# Substitutions at an antibody interface with magnesium-dependent phosphatase-1

A loop aspartate, paired with both an arginine and a lysine of the antibody, marked the modelled binding site on magnesium-dependent phosphatase-1 from Mucorales. The site also included a hydrophobic patch and a stretch rich in acidic residues. The binder was an antibody Fv.

Target sequence: MTTSLLKKIPSKLPKMIVFDLDYTLWPEWIDCTGGPPYVYDEASNAVINPLGESLGFFEHTATIIALVKAFPDIQIGIASRTHTPEWAKSAIKLLRIPDLDNSTLIENVDYLEIYPGSKLKHFKSLSQKSGISCSEMLFFDDESRNREVCKLGVHFIHVNTKTGITPFQFENALHAFASNSGTTQTKMDKFFIAASKSKTQIKK

Starting Fv: VH: QVQLVQSGAEVKKPGASVKVSCKASGYNLIFLAMHWVRQAPGQGLEWMGRITYLIGNPKYAPRLQDRVTMTRDTSTSTVYMELSSLRSEDTAVYYCARVRGRRFDYWGQGTTVTVSS VL: DVVMTQSPLSLPVTLGQPASISCKSSQSLVNELGDNDLNWFQQRPGQSPRRLIYEMSNRSSGVPDRFSGSGSGTDFTLKISRVEAEDVGVYYCMQLKRGRLTFGQGTRLEIK

Modelled complex:
Amino acid sequence: MTTSLLKKIPSKLPKMIVFDLDYTLWPEWIDCTGGPPYVYDEASNAVINPLGESLGFFEHTATIIALVKAFPDIQIGIASRTHTPEWAKSAIKLLRIPDLDNSTLIENVDYLEIYPGSKLKHFKSLSQKSGISCSEMLFFDDESRNREVCKLGVHFIHVNTKTGITPFQFENALHAFASNSGTTQTKMDKFFIAASKSKTQIKK
Amino acid sequence: QVQLVQSGAEVKKPGASVKVSCKASGYNLIFLAMHWVRQAPGQGLEWMGRITYLIGNPKYAPRLQDRVTMTRDTSTSTVYMELSSLRSEDTAVYYCARVRGRRFDYWGQGTTVTVSS
Amino acid sequence: DVVMTQSPLSLPVTLGQPASISCKSSQSLVNELGDNDLNWFQQRPGQSPRRLIYEMSNRSSGVPDRFSGSGSGTDFTLKISRVEAEDVGVYYCMQLKRGRLTFGQGTRLEIK
Repeated sequence: MTTSLLKKIPSKLPKMIVFDLDYTLWPEWIDCTGGPPYVYDEASNAVINPLGESLGFFEHTATIIALVKAFPDIQIGIASRTHTPEWAKSAIKLLRIPDLDNSTLIENVDYLEIYPGSKLKHFKSLSQKSGISCSEMLFFDDESRNREVCKLGVHFIHVNTKTGITPFQFENALHAFASNSGTTQTKMDKFFIAASKSKTQIKK
Repeated sequence: QVQLVQSGAEVKKPGASVKVSCKASGYNLIFLAMHWVRQAPGQGLEWMGRITYLIGNPKYAPRLQDRVTMTRDTSTSTVYMELSSLRSEDTAVYYCARVRGRRFDYWGQGTTVTVSS
Repeated sequence: DVVMTQSPLSLPVTLGQPASISCKSSQSLVNELGDNDLNWFQQRPGQSPRRLIYEMSNRSSGVPDRFSGSGSGTDFTLKISRVEAEDVGVYYCMQLKRGRLTFGQGTRLEIK
């Protein structure tokens, strides 16, 4: 599963990788569910609410988190617009990452920004709290409207709502980040970046 | 369960080098970092550095960075620590350890390195 | 860099009596998520260290409930409610930040 990463590690890595929650790490809008209290089901690695609704990761989510943690200098952030922040926090306190000693998702996250509104606020807060420039951040999100964070220099990766993040997409995102963050700019991006921002923006 | 098995005791002269191995088994260590910690006789624990198993990226304690080298061999699930220009104060028990996450840690059995004339 | 300072450095205890070990950090160990990232390790004679307590107050699997941790921010305490012979050893507080381990000096617990 991780054989391709063993063969070639990109020369430049992001200092922070940021994830949306809904339809990025799990296939649900959590604020459209019955909500907690949750009971954790070990067999399915999911939380079950009083209505019997199950919430668990996409197939590859736990593996992606474990892959990021193989790069211990990379910090993990969460940026979510959910209208039920406490429901999201409750779920990530229970959902597990098997390849990281069955630790919870929240144990592996360095920064949480979970509240409604434009993610411009989320990323300004992430940058302020971490001291990491937005241009050193790689962001996975399923919603095109959140591409507005590119104005801050964030590298945006669109996630397919049917699959979540796959290992192949994750690897490609790391290589794309390295290409876009080098000292050499593409001819299309050089003019645009200089005209609009002092920091690197995500291509595409 | 993860087991960390280290190479045997070594006796070295000042100025020599020592290379200690730590073989991991019983778990997929591809996602983990391996720490090295040493303990001189009657002294506390001193962090020497760590190496990421997947990417082989070491980070060293500043006091030791000039003399320590950490490597890994993914084909044998083995991590190595080499300390050069040995001095008598390098006499210690050397441990490899997996200290990641909040709930679990695993330690090798320790390797005694004695540096004497 | 965080400096971890333990006291006492030597702790003779009568069997069956309580023991208390202090650890102070030079910086707050409260992380962004509100947890205290302070760990306690035990090293029995001739053995490798093992973690007793994580996140200040949570016992690791298999650790007897006579061990407890408390504190906040920069001041932390490990308590043993009734010392047993198997508790002889050296106790370390420890924090892990960005892949680096920082240990206290250790507290040697002995049965007098």

All structures and all effects of substitutions were inferred from computational predictions, and none was measured. Antibody residues carry HC (heavy chain) or LC (light chain), and residues without a prefix belong to the target. Numbering is sequential along each chain. Each design was made from the current lead, the best design up to that point, which was initially the starting Fv.

## CDR-H2 and the target loop around P72

With the current lead as the baseline, HC R50K + HC F104W lowered predicted affinity. HC R50 had formed a salt bridge with D73, whereas the lysine hydrogen-bonded to the P72 backbone while still resting against that proline. The tryptophan lost the contact of HC F104 with D101, and the antibody shifted on the target. Either loss could have contributed.

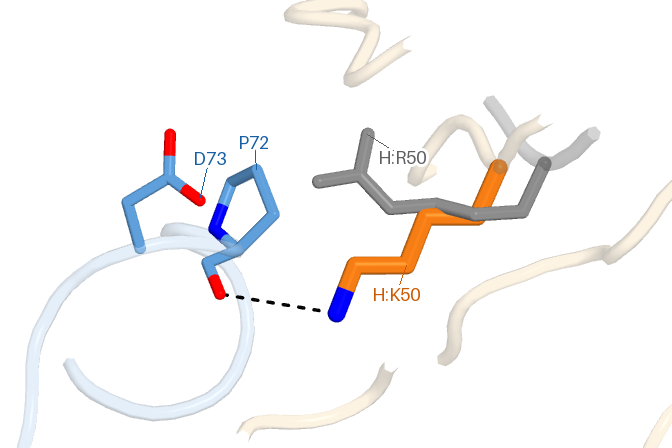
HC R50K is shown near P72 and D73, with the old side chain in gray, the new one in orange and target residues in blue. Each close-up shows one of several predicted models, with close polar atoms joined by dashes; the description keeps to bonds found in a majority of the models.

Carrying HC L32R + HC I55T + HC R100V + LC E32D, the antibody was predicted to bind worse than the current lead. HC R32 gained contacts with L100 and a salt bridge to D101, but HC V100 gave up the arginine's packing against L100. HC T55 still met I9 and F71, though with a smaller, more polar side chain, and LC D32 preserved the salt bridge to K129. The decline could not be assigned to one substitution.

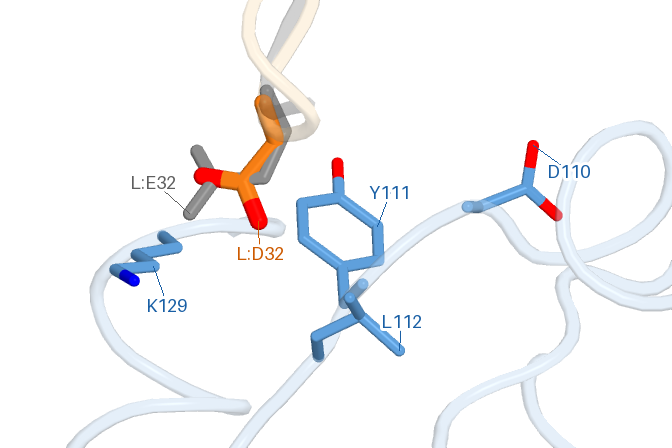
LC E32D is shown with D110, Y111, L112 and K129.

For HC T52I + LC R98Q, the computed outcome was a large decline in binding. HC T52 had lain against P72, while LC R98 had no consistent partner. The antibody could no longer be placed reliably, so there were no new contacts to inspect. Crowding of P72 by the larger isoleucine was one possible cause.

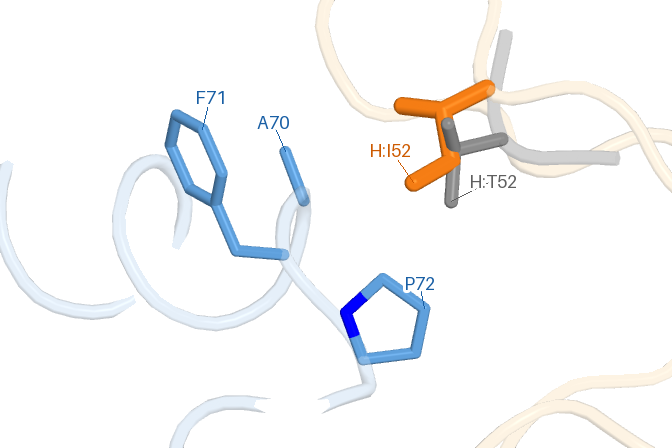
HC T52I is shown with A70, F71 and P72.

The HC I55Y variant was modelled to engage the target far less strongly than the current lead did. The isoleucine had fitted against the hydrophobic I9 and F71, and with tyrosine no dependable binding mode emerged. This suggested that the patch poorly accommodated a large, hydroxyl-bearing ring.

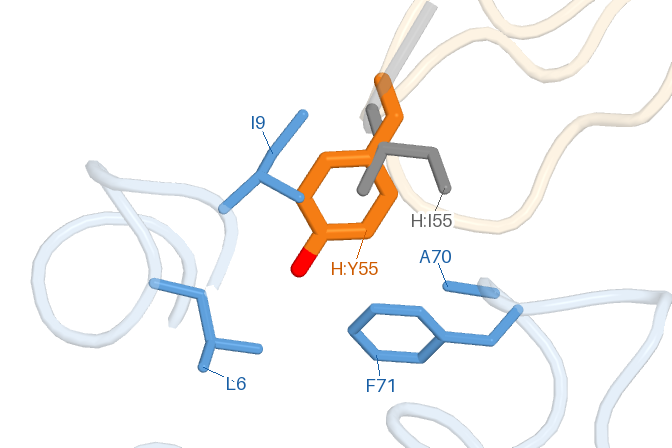
HC I55Y is shown with L6, I9, A70 and F71.

## The D99–D101 loop and the neighbouring helix

The HC L32H mutant looked like an improvement in predicted binding and became the current lead. The CDR-H1 leucine had made no lasting contact, whereas histidine hydrogen-bonded to the D99 backbone and lay against L100. HC R103 also gained packing against E107. The imidazole probably suited this loop by offering both a flat surface and a polar group.

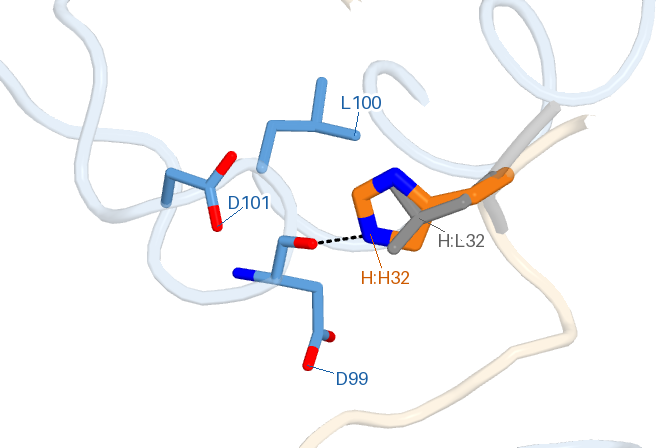
HC L32H is shown with D99, L100 and D101.

HC R100L, applied to this lead, yielded a much looser predicted binder. The CDR-H3 arginine had touched L100 and hydrogen-bonded to N108, and the variant had no well-defined position on the target. A leucine side chain cannot form that bond and may have been a poor match for the polar surroundings.

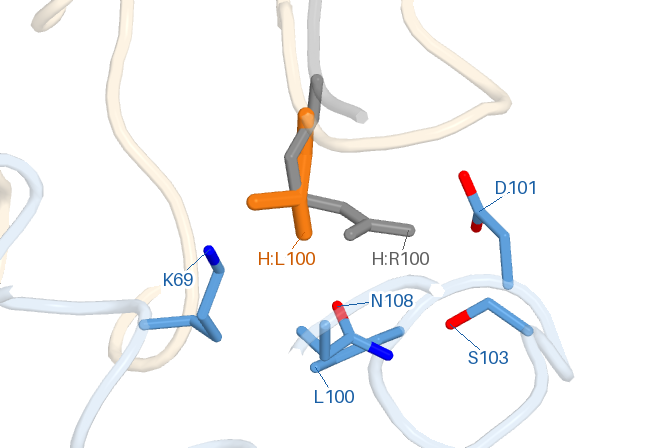
HC R100L is shown with K69, L100, D101 and N108.

Relative to the current lead, HC F31E + HC I55L sharply lowered computed affinity, leaving no trustworthy model of the complex. HC F31 had covered A66 and L67 on the helix as well as D99, and HC I55 had met I9 and F71. A carboxylate beside nonpolar residues and an aspartate was likely unfavorable, although the altered branching at HC position 55 may also have mattered.

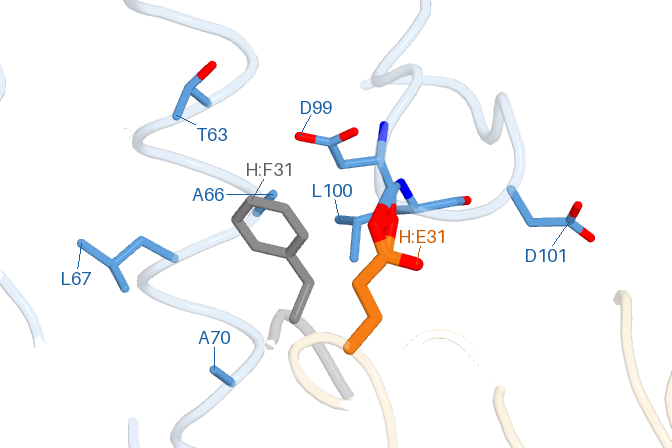
HC F31E is shown with A66, L67, A70 and D99.

With HC I30L + HC R100S, the antibody was expected to bind about as well as the current lead, which was retained. In CDR-H1, the contact made by HC position 30 moved from T3 to T2. HC S100 lost the arginine's contacts with L100 and N108 and only grazed D101. Arginine therefore seemed dispensable here, either because a small polar replacement was tolerated or because HC L30 compensated.

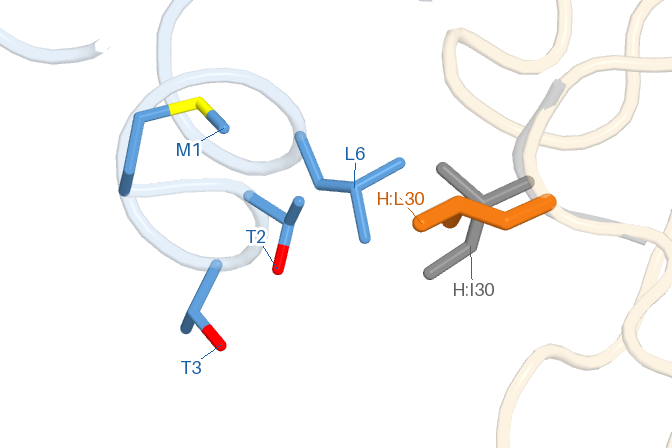
HC I30L is shown with M1, T2, T3 and L6.

The substitutions HC F31M + HC L54I brought a steep decline in predicted binding. The original residues had together covered A66, L67, A70 and D99, and the variant's placement was uncertain. Since both replacements were hydrophobic, shape appeared to matter at one or both positions.

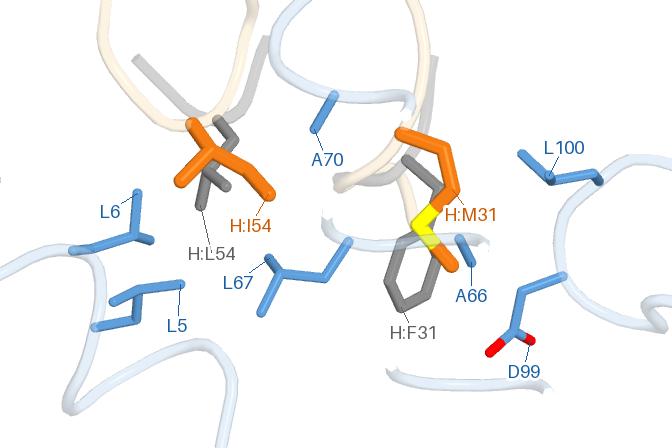
HC F31M + HC L54I is shown with L6, A66, L67, A70 and D99.

## CDR-L1 and the Y111 strand

The LC V30L + LC E32A variant was predicted to engage the target more strongly than the current lead did, and both substitutions were carried forward. Alanine kept the contact with Y111 but gave up the salt bridge to K129, while LC position 30 had no regular partner before or after. HC R103 also lost its packing against E107. These contacts did not explain the gain, although removing a negative charge near D110 and E113 might have helped.

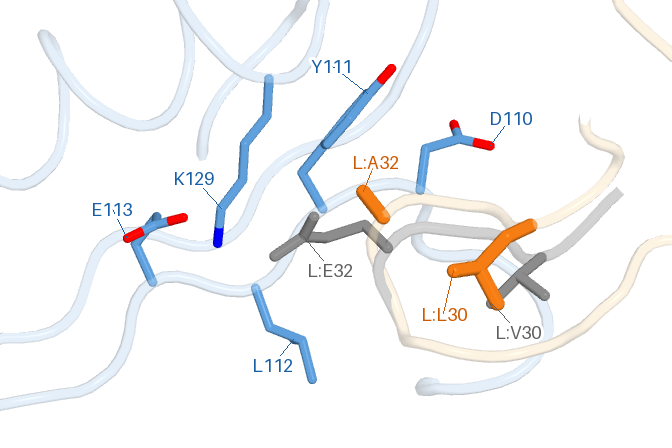
LC V30L + LC E32A is shown with D110, Y111, L112, E113 and K129.

## The hydrophobic patch and its surroundings

The HC F31I + HC R102G mutant appeared to be a step backward in modelled binding. Isoleucine retained A66 and D99 and reached A70, but lost L67. Glycine removed the arginine's faint contacts with I106, E107 and V109. Poorer coverage of L67 and a more flexible CDR-H3 were both plausible causes.

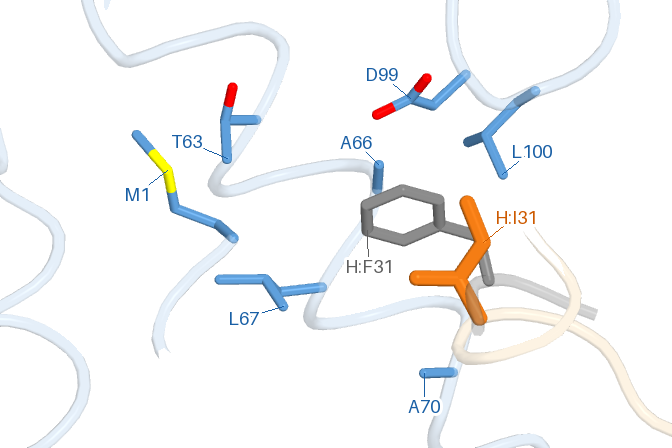
HC F31I is shown with A66, L67, A70 and D99.

Introducing HC N57L yielded a looser predicted binder than the current lead. Neither side chain at this CDR-H2 position held a steady contact with the target. Elsewhere, LC L33 exchanged D110, Y111 and L112 for I106, and HC R102 gained a salt bridge to E107. The effect was presumably indirect.

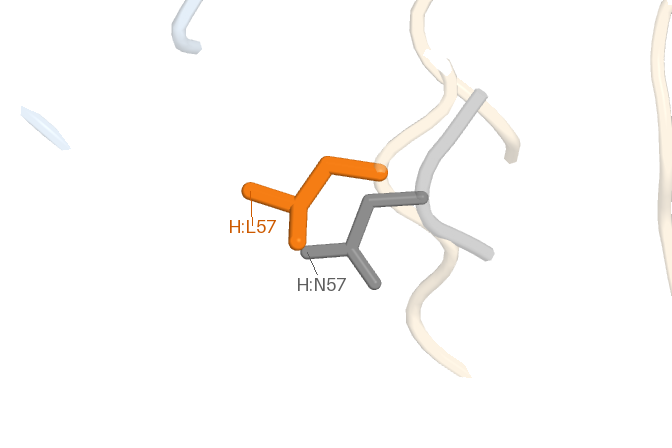
HC N57L is shown with no target residue close enough to be drawn.

Against the same baseline, HC R50W + HC L54S + HC I55M + HC R100V greatly lowered expected affinity, and no convincing complex was obtained. The design removed the charges that had paired with D73 and D101. It also put a small polar residue where HC L54 had met L6, A70 and F71, and reshaped the side chain facing I9 and F71. These effects could not be separated.

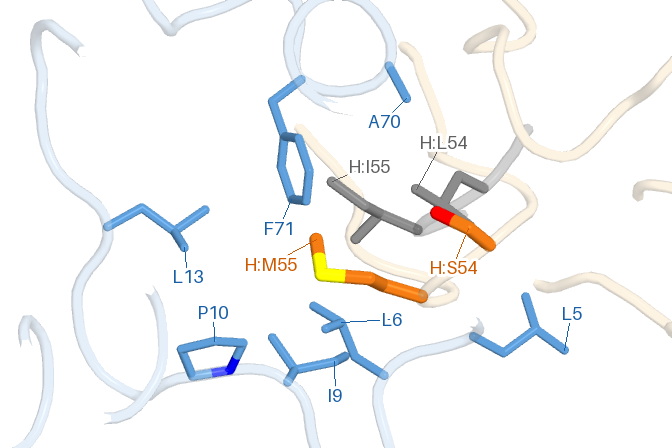
HC L54S + HC I55M is shown with L6, I9, A70 and F71.

Bearing HC T52M + HC I55Y + HC R100S + HC D105N, the antibody was computed to bind far worse than the current lead. HC M52 added contacts with A70 and F71, and HC Y55 added L6. HC S100 hydrogen-bonded to D101 but lost the salt bridge and the contacts with L100 and N108, while HC position 105 remained unengaged. Broader contact by CDR-H2 was thus no guarantee of a better design. The tyrosine was a likely contributor, having fared badly alone.

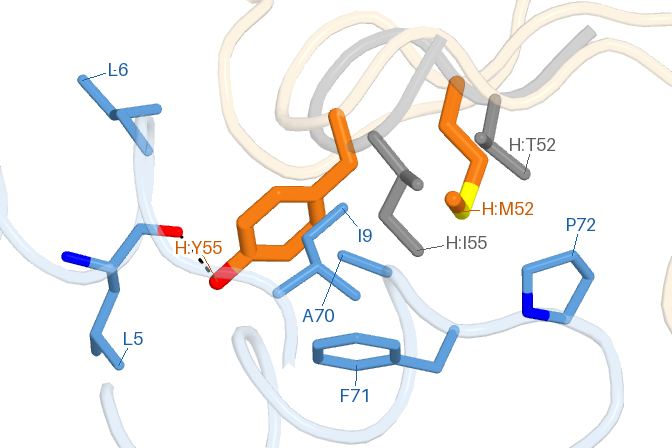
HC T52M + HC I55Y is shown with L6, I9, A70, F71 and P72.

With HC F31K alone, the predicted outcome was a large decline in binding. The model gave no reliable arrangement once the ring against A66, L67 and D99 was gone. Lysine could in principle have paired with D99, so the result suggested that nonpolar packing mattered more here than complementary charge.

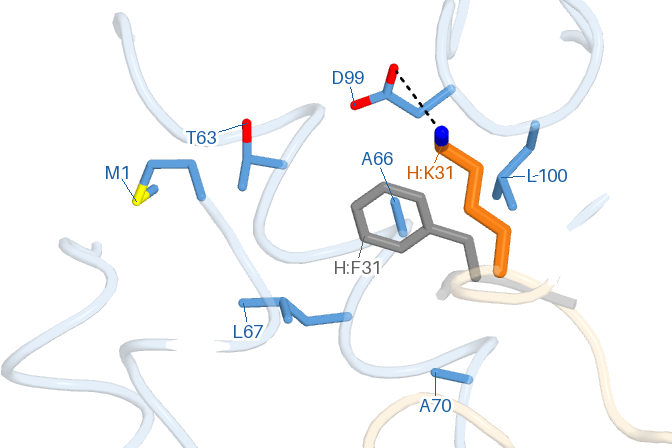
HC F31K is shown with A66, L67, A70 and D99.

## CDR-H3 and the acidic stretch

The HC R103S variant was expected to engage the target much less strongly than the current lead did. The arginine's salt bridge to E107 disappeared, serine only brushed D101, and HC F104 lost its own contact with D101. New packing of HC R102 against E107 did not make up the difference. The long, basic side chain probably helped to anchor this part of the loop.

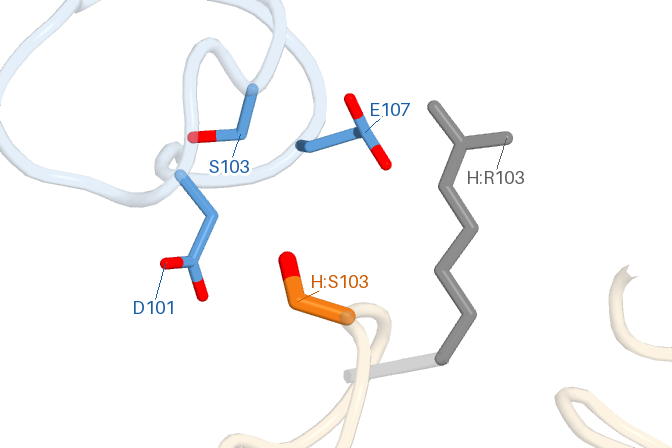
HC R103S is shown with D101, S103 and E107.

The HC I30L + HC G101K + HC R102Q + LC R98V mutant emerged as an improvement in predicted binding and became the current lead. HC K101 formed a salt bridge with D110, where glycine had offered no side chain. HC L30 settled against T2 and LC V98 against D73, both replacing marginal contacts. HC Q102 only skimmed E107, and HC R100 lost its hydrogen bond to the L100 backbone. The new salt bridge was a plausible source of the gain, but no design isolated it.

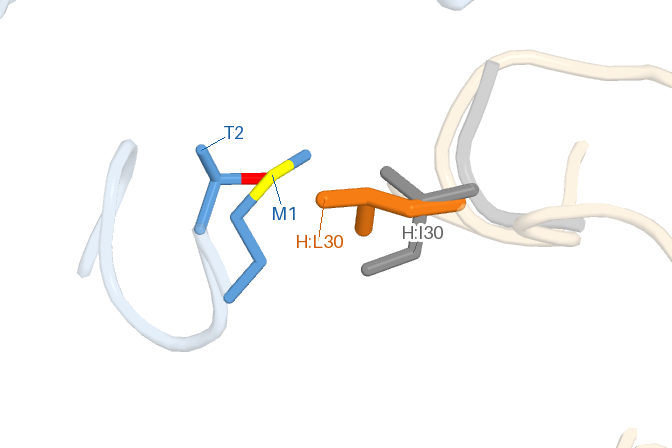
HC I30L is shown with M1 and T2.

## The interface as a whole

The best design overall carried HC I30L + HC L32H + HC G101K + HC R102Q + LC V30L + LC E32A + LC R98V. It was predicted to bind far better than the starting Fv, and its interface was modelled with confidence.

Final Fv: VH: QVQLVQSGAEVKKPGASVKVSCKASGYNLLFHAMHWVRQAPGQGLEWMGRITYLIGNPKYAPRLQDRVTMTRDTSTSTVYMELSSLRSEDTAVYYCARVRKQRFDYWGQGTTVTVSS VL: DVVMTQSPLSLPVTLGQPASISCKSSQSLLNALGDNDLNWFQQRPGQSPRRLIYEMSNRSSGVPDRFSGSGSGTDFTLKISRVEAEDVGVYYCMQLKVGRLTFGQGTRLEIK

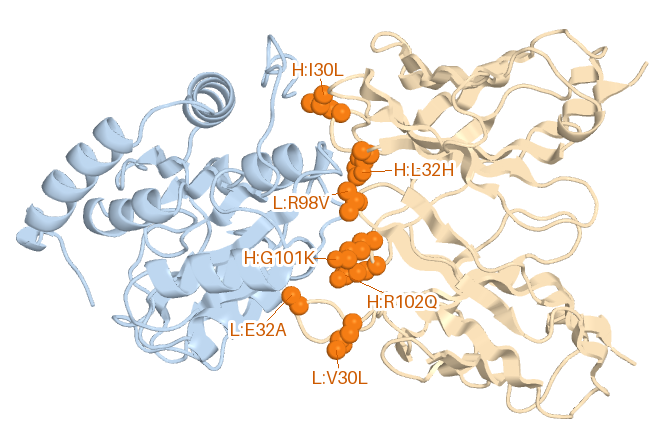
The whole final complex is shown with the target in pale blue, the antibody in pale orange and side chains that differ from the start as orange spheres.

The predictions favored closely fitted nonpolar side chains over the hydrophobic patch: the aromatic HC F31 on A66 and L67, HC L54 on L6, A70 and F71, and HC I55 on I9 and F71. The small HC T52 lay alongside, against P72. At HC position 32, they favored a histidine able to bond to the D99 backbone while resting on L100.

Around this core, the predictions favored basic residues facing the target's acids: HC R50 and HC K59 at D73, HC R98 at D101, HC K101 at D110 and HC R103 at E107. Of these, only HC R103 was tested alone. HC F104 lay against D101 and S103, and the light chain met the Y111 strand with the nonpolar LC A32 and LC L33.

The changes to avoid, according to the predictions, were charge at HC position 31, tyrosine at HC position 55, leucine at HC position 57 or 100, and loss of the HC R103 salt bridge. Every design that replaced HC F31 or altered CDR-H2 fell behind the current lead, although most of these carried several substitutions.